Q: A lone tryptophan lies among the many charged side chains of a mostly helical site on 4-carboxymuconolactone decarboxylase from Actinomycetes. What suits a 77-residue minibinder to this surface?

The target: MSELELGMRVRREVLGDDHVDRAIARTTPLTAPFQEFITGYAWGSVWGRDGLDRRTRSCITLAVLTALRAEEELAMHVRAARRNGLSPDEIGEVLLHTAVYAGVPAANSALAVAQRVLDSLDSLDEGDG

The starting binder: DRNYAAARLYLDDLQRQLDEGRVPSDFGPADYRRVQRAIDAARRLLAAGDSEGALRAVPEIVRLMFPDFDPSPEDDI

A: All structures and binding effects here are predicted, not measured. Each binder mutant is compared with the reference, the best design so far.

Q: Does lysine in place of the binder's Arg22 weaken or strengthen its grip?

A: Neither, the predicted grip is essentially unchanged. Lysine keeps this loop's salt bridge to target Asp17, and easing the like-charge encounter with target Arg12 brings no evident gain. Arginine stays.

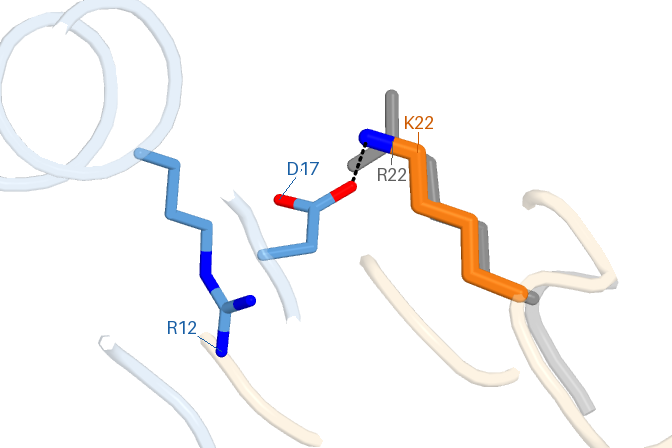
Lysine (new, orange) in place of binder Arg22 (old, gray), with target Arg12 and Asp17 (blue). In every panel, a dashed line is a polar contact in that particular model; only those that persist from model to model count as bonds in the text.

Q: Is binding preserved, improved or reduced with proline in place of Asp75?

A: Improved, in the prediction. Aspartate has no steady partner, whereas proline rests against target Glu72, Glu73 and Met76. It may stiffen the tail while removing a negative charge near two glutamates. This mutant becomes the reference.

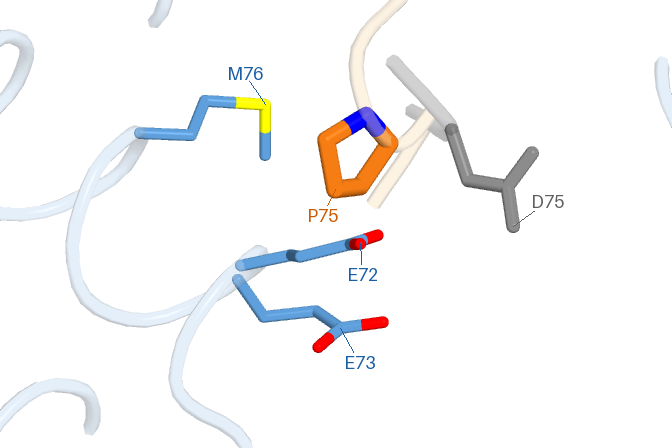
Proline in place of Asp75, with target Glu72, Glu73 and Met76.

Q: Does proline in place of Arg2 sacrifice binding strength?

A: Yes, predicted strength falls. This loop position still touches target Pro33, but loses its hydrogen bond to the backbone of target Pro29, which proline cannot donate.

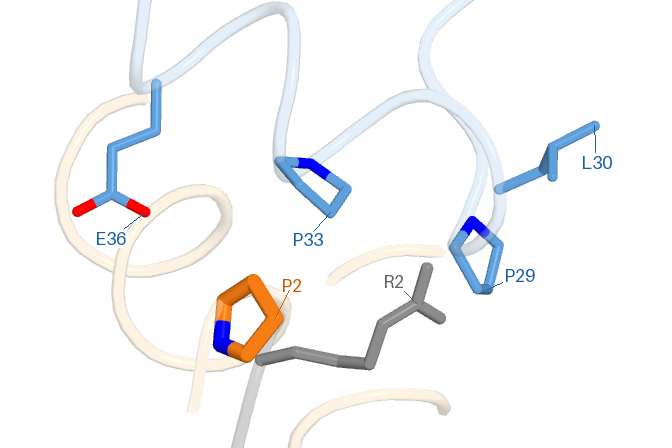
Proline in place of Arg2, with target Pro29 and Pro33.

Q: Does aspartate in place of Leu55 loosen or tighten the grip?

A: It greatly loosens the modelled grip. Leucine, in helix 3, lightly brushes target Thr27, Thr28, Pro29 and Ala32; aspartate grazes only the last two. A charge probably fits poorly against this uncharged patch.

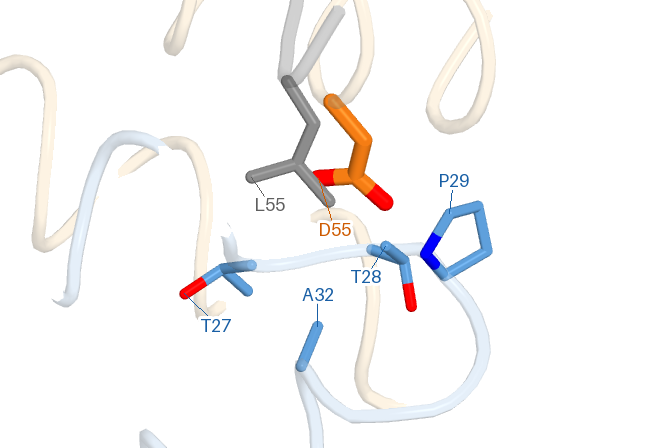
Aspartate in place of Leu55, with target Thr27, Thr28, Pro29 and Ala32.

Q: How does binding fare with phenylalanine in place of Arg2?

A: It is predicted to drop sharply. The ring only skims target Ala32, giving up both the hydrogen bond to target Pro29 and the contact with Pro33.

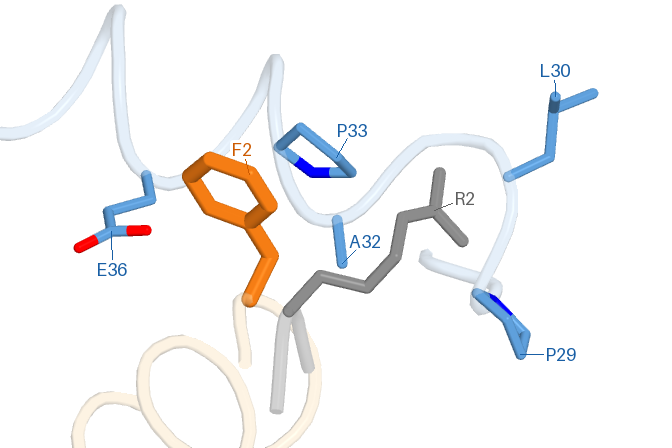
Phenylalanine in place of Arg2, with target Pro29, Ala32 and Pro33.

Q: Does valine in place of Tyr10 cost any strength?

A: Yes, computed strength declines. From helix 1, tyrosine spans target Met8, Ile24 and Thr27 and hydrogen-bonds to the threonine. Valine reaches only Ile24, and seems too short for this surface.

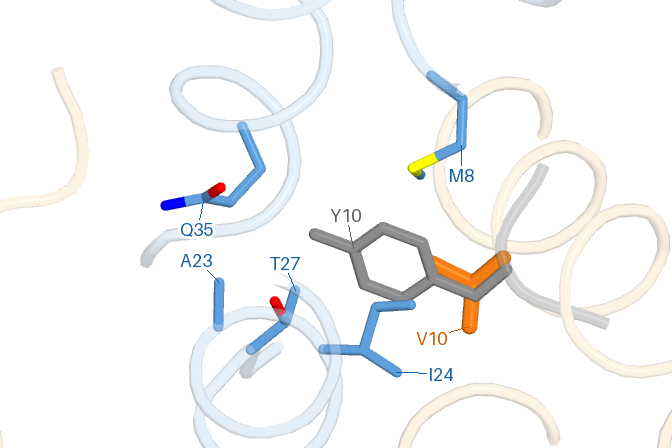
Valine in place of Tyr10, with target Met8, Ile24 and Thr27.

Q: Is the grip weaker or stronger with leucine in place of the binder's Arg22?

A: Weaker, by prediction. Salt bridges to target Asp17 and Asp21 vanish, and leucine finds no lasting contact. Since lysine is tolerated, positive charge appears to be what counts.

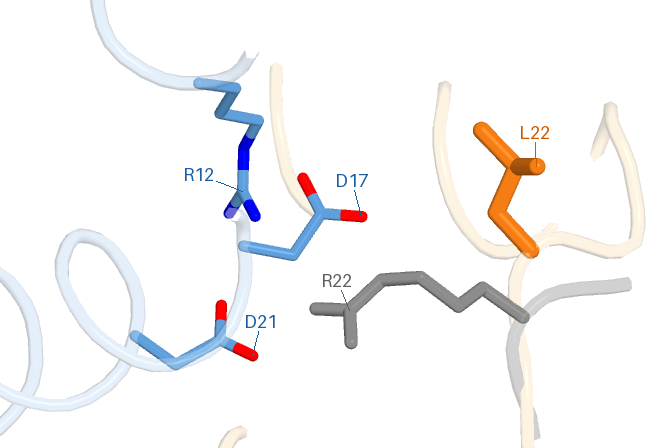
Leucine in place of binder Arg22, with target Asp17 and Asp21.

Q: Does lysine in place of Glu74 preserve, improve or reduce binding?

A: It reduces predicted binding. This tail glutamate hydrogen-bonds to target His19 and pairs with target Arg22 and Arg79. Lysine retains just the backbone hydrogen bond to target Arg26, and probably repels Arg79.

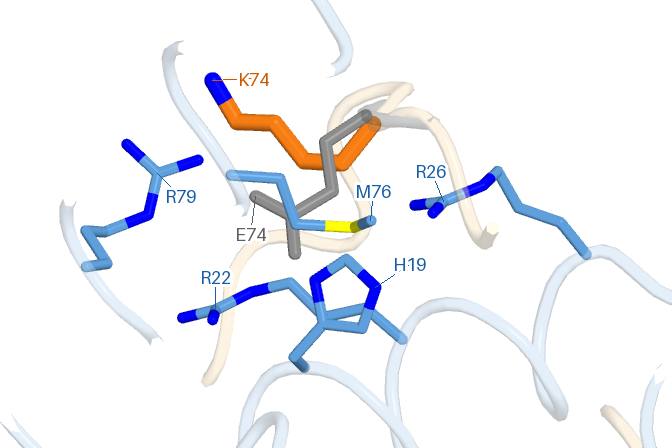
Lysine in place of Glu74, with target His19, Arg22, Arg26 and Arg79.

Q: Does isoleucine in place of Phe69 sacrifice strength?

A: No, expected strength improves, and this becomes the reference. The loop residue still meets target Asp21 and Arg22 but leaves Ala25. Other contacts shift, including a new backbone hydrogen bond from binder Ser72 to target Arg26, so the smaller side chain may let the tail settle better.

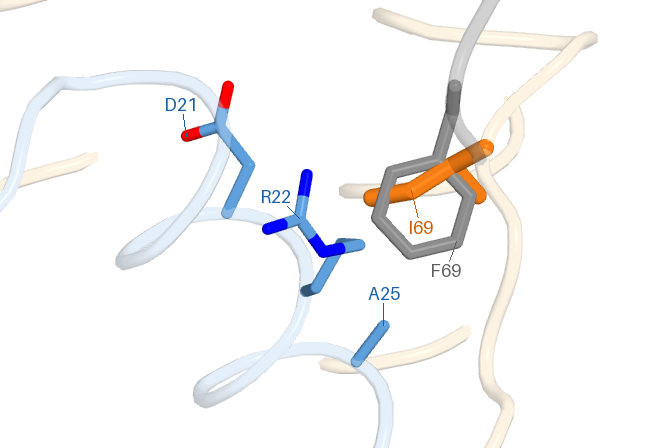
Isoleucine in place of Phe69, with target Asp21, Arg22 and Ala25.

Q: Does tyrosine in place of Leu9 weaken or strengthen the hold?

A: It weakens the predicted hold. Tyrosine keeps this helix 1 position's contacts with target Leu4, Met8 and Thr39, adding hydrogen bonds to the target backbone at Gln35 and Glu36. But binder Arg2 and Asn3 lose their contacts, suggesting that the bulk displaces the start of the helix.

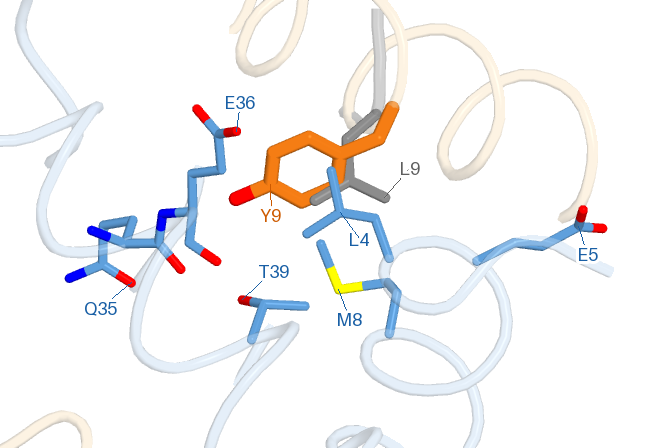
Tyrosine in place of Leu9, with target Leu4, Met8, Gln35, Glu36 and Thr39.

Q: What happens to binding with alanine in place of Val58?

A: It is predicted to improve, so alanine joins the reference. Either helix 3 residue hardly reaches target Ile24, so local contacts don't explain it. Elsewhere, binder Tyr10 switches its hydrogen bond from target Gln35 to Thr27, and binder Asp76 gains a backbone bond to target Arg11.

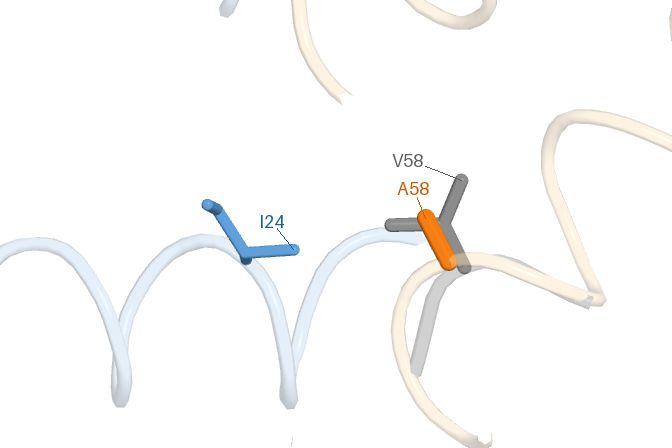
Alanine in place of Val58, with target Ile24.

Q: Does glutamate in place of Leu9 give up strength?

A: No, modelled strength is preserved. Glutamate still lies against target Leu4 and Met8, probably through its methylene groups, and trades target Thr39 for Glu5. The reference keeps leucine.

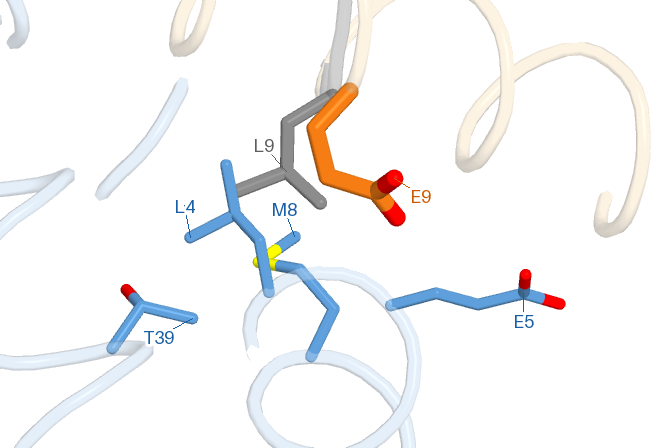
Glutamate in place of Leu9, with target Leu4, Glu5, Met8 and Thr39.

Q: Does glutamate in place of Asp13 loosen or tighten the grip?

A: It loosens the computed grip. The salt bridge from helix 1 to target Arg12 survives, but close packing against that arginine goes, and binder Leu9 loses target Thr39. Length seems to matter even at equal charge.

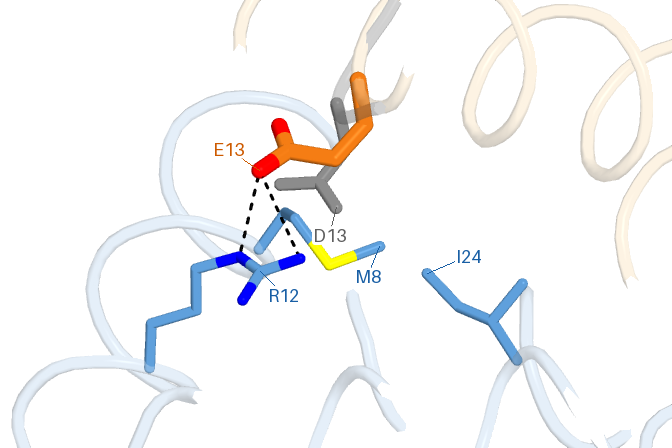
Glutamate in place of Asp13, with target Met8 and Arg12.

Q: Is binding preserved, improved or reduced with aspartate in place of Arg2?

A: Preserved, as modelled, and arginine stays. Both touch target Pro33, and in this reference arginine has no hydrogen bond to target Pro29 to lose. Given the proline and phenylalanine results, polarity may matter more than the sign of the charge.

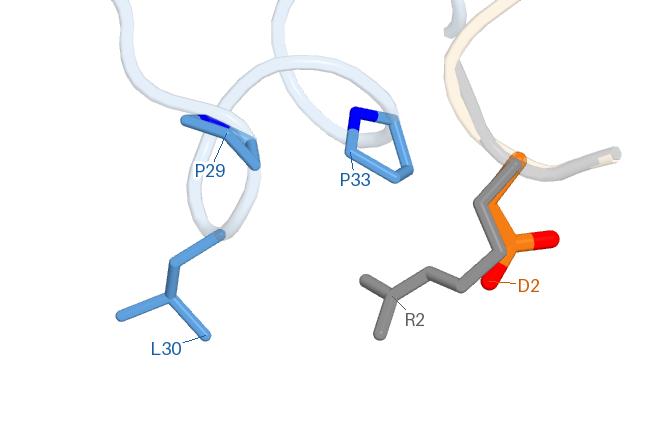
Aspartate in place of Arg2, with target Pro29 and Pro33.

Q: Does arginine in place of Phe66 sacrifice strength?

A: No, predicted strength holds. This loop position exchanges ring contact with target Asp21 for salt bridges to target Asp18 and Asp21, apparently an even trade. Phenylalanine remains.

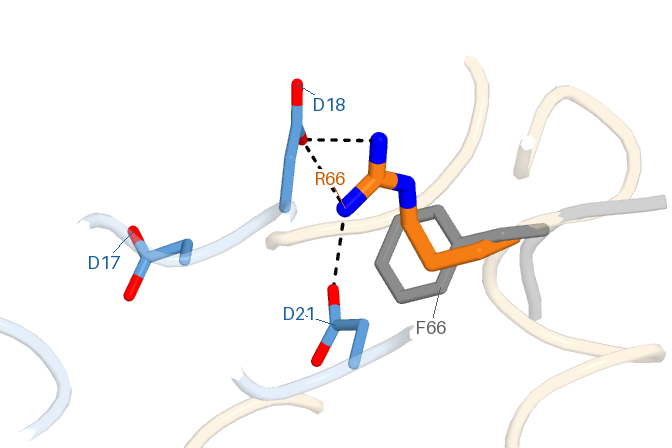
Arginine in place of Phe66, with target Asp18 and Asp21.

Q: Is the hold weaker or stronger with lysine in place of Leu55?

A: Far weaker, in the prediction. Lysine pairs with target Glu36 but abandons leucine's patch of target Thr27, Thr28, Pro29 and Ala32, while binder Arg2 and Asn3 lose contacts too. With both charges faring badly, this position seems to need a nonpolar side chain.

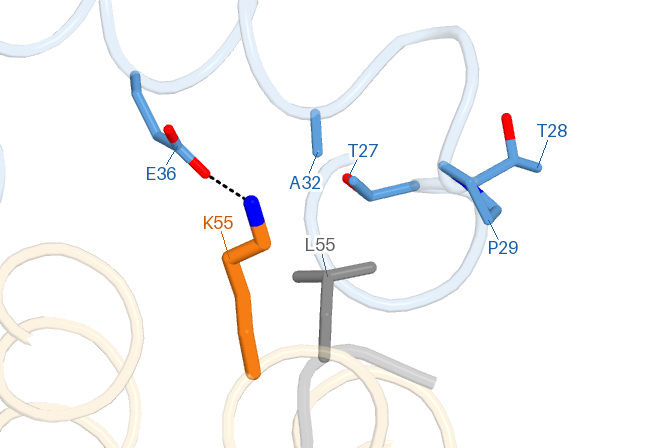
Lysine in place of Leu55, with target Thr27, Pro29, Ala32 and Glu36.

Q: How does binding respond to tyrosine in place of Glu74?

A: Computed binding is reduced. Tyrosine lies against target His19, Arg22 and Met76 and keeps the backbone hydrogen bond, but cannot form glutamate's salt bridges to target Arg22 and Arg26. As with lysine, losing the negative charge is the likely cost.

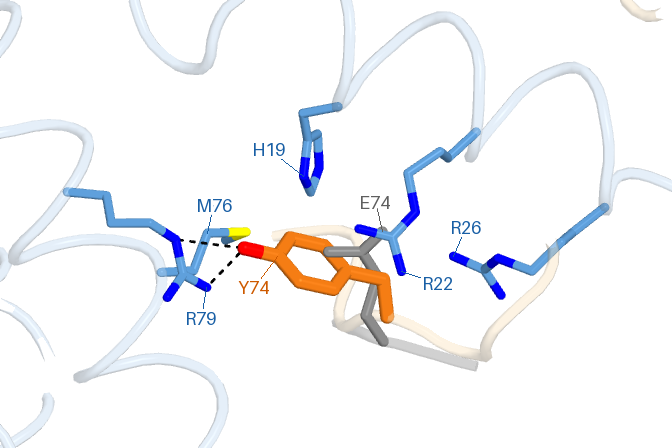
Tyrosine in place of Glu74, with target His19, Arg22, Arg26 and Met76.

Q: Does leucine in place of Tyr10 cost any strength?

A: Yes, expected strength drops. Leucine touches target Ile24 and Thr27 but loses Met8 and the hydrogen bond. Taken with valine, this suggests that hydrophobicity alone is not enough.

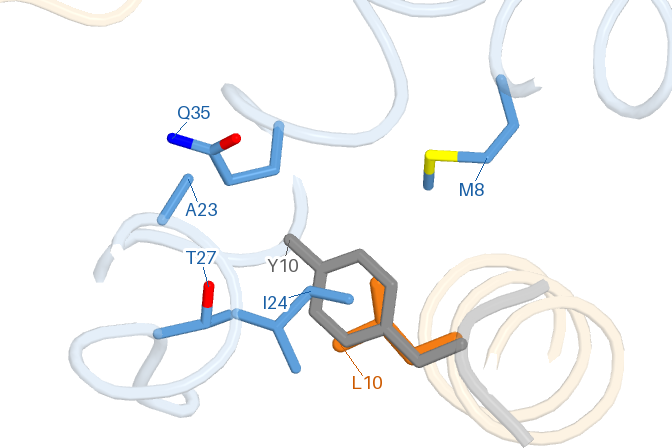
Leucine in place of Tyr10, with target Met8, Ile24 and Thr27.

Q: Does methionine in place of Ile77 weaken or strengthen the grip?

A: Neither, the predicted grip is about the same. At the tail's tip, both nestle against target Ile38 and Trp43 and make a backbone hydrogen bond to target His77. Isoleucine stays.

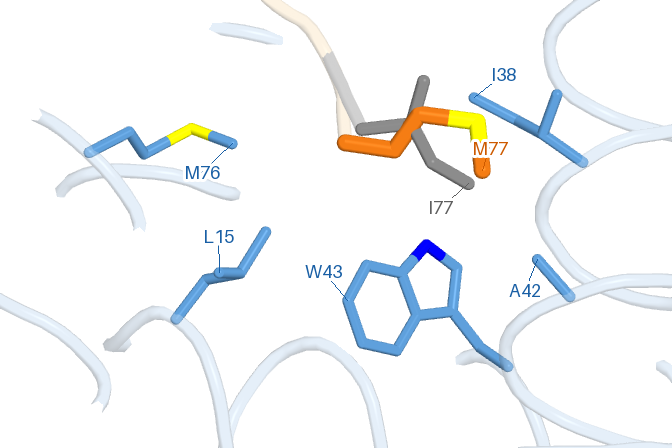
Methionine in place of Ile77, with target Ile38 and Trp43.

Q: Which design is best overall?

A: The one with alanine in place of Val58, isoleucine in place of Phe69 and proline in place of Asp75. It is predicted to bind far better than the start, with a confidently modelled interface.

Its sequence: DRNYAAARLYLDDLQRQLDEGRVPSDFGPADYRRVQRAIDAARRLLAAGDSEGALRAAPEIVRLMFPDIDPSPEPDI

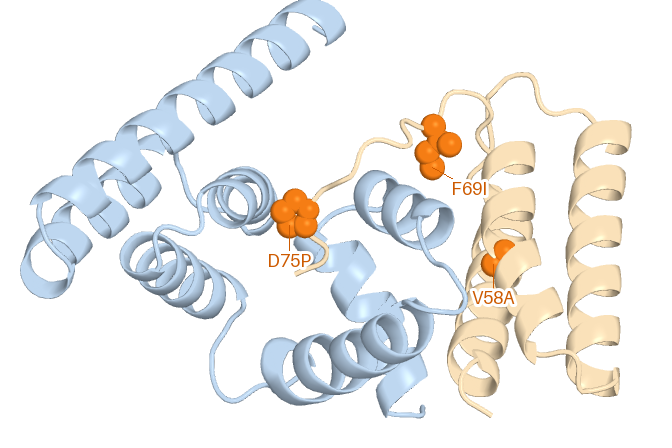
The final complex, with the target pale blue, the binder pale orange and side chains that differ from the start as orange spheres.

Q: What does this target want from a binder?

A: On the binder's helices, the predictions favor nonpolar Leu55 against the target loop around Pro29, Tyr10 for its reach and hydrogen bond, and short, acidic Asp13 beside target Arg12. In the binder's loops, they favor a positive charge at 22, a negative one at 74 and proline at 75, with either isoleucine or methionine at 77 against target Trp43. Smaller side chains, alanine at 58 and isoleucine at 69, are also preferred.

They disfavor a charge at binder position 55 and phenylalanine at 2 most strongly, followed by proline at 2, tyrosine at 9, smaller aliphatic residues at 10, a longer acid at 13, and losing the matched charges at 22 and 74.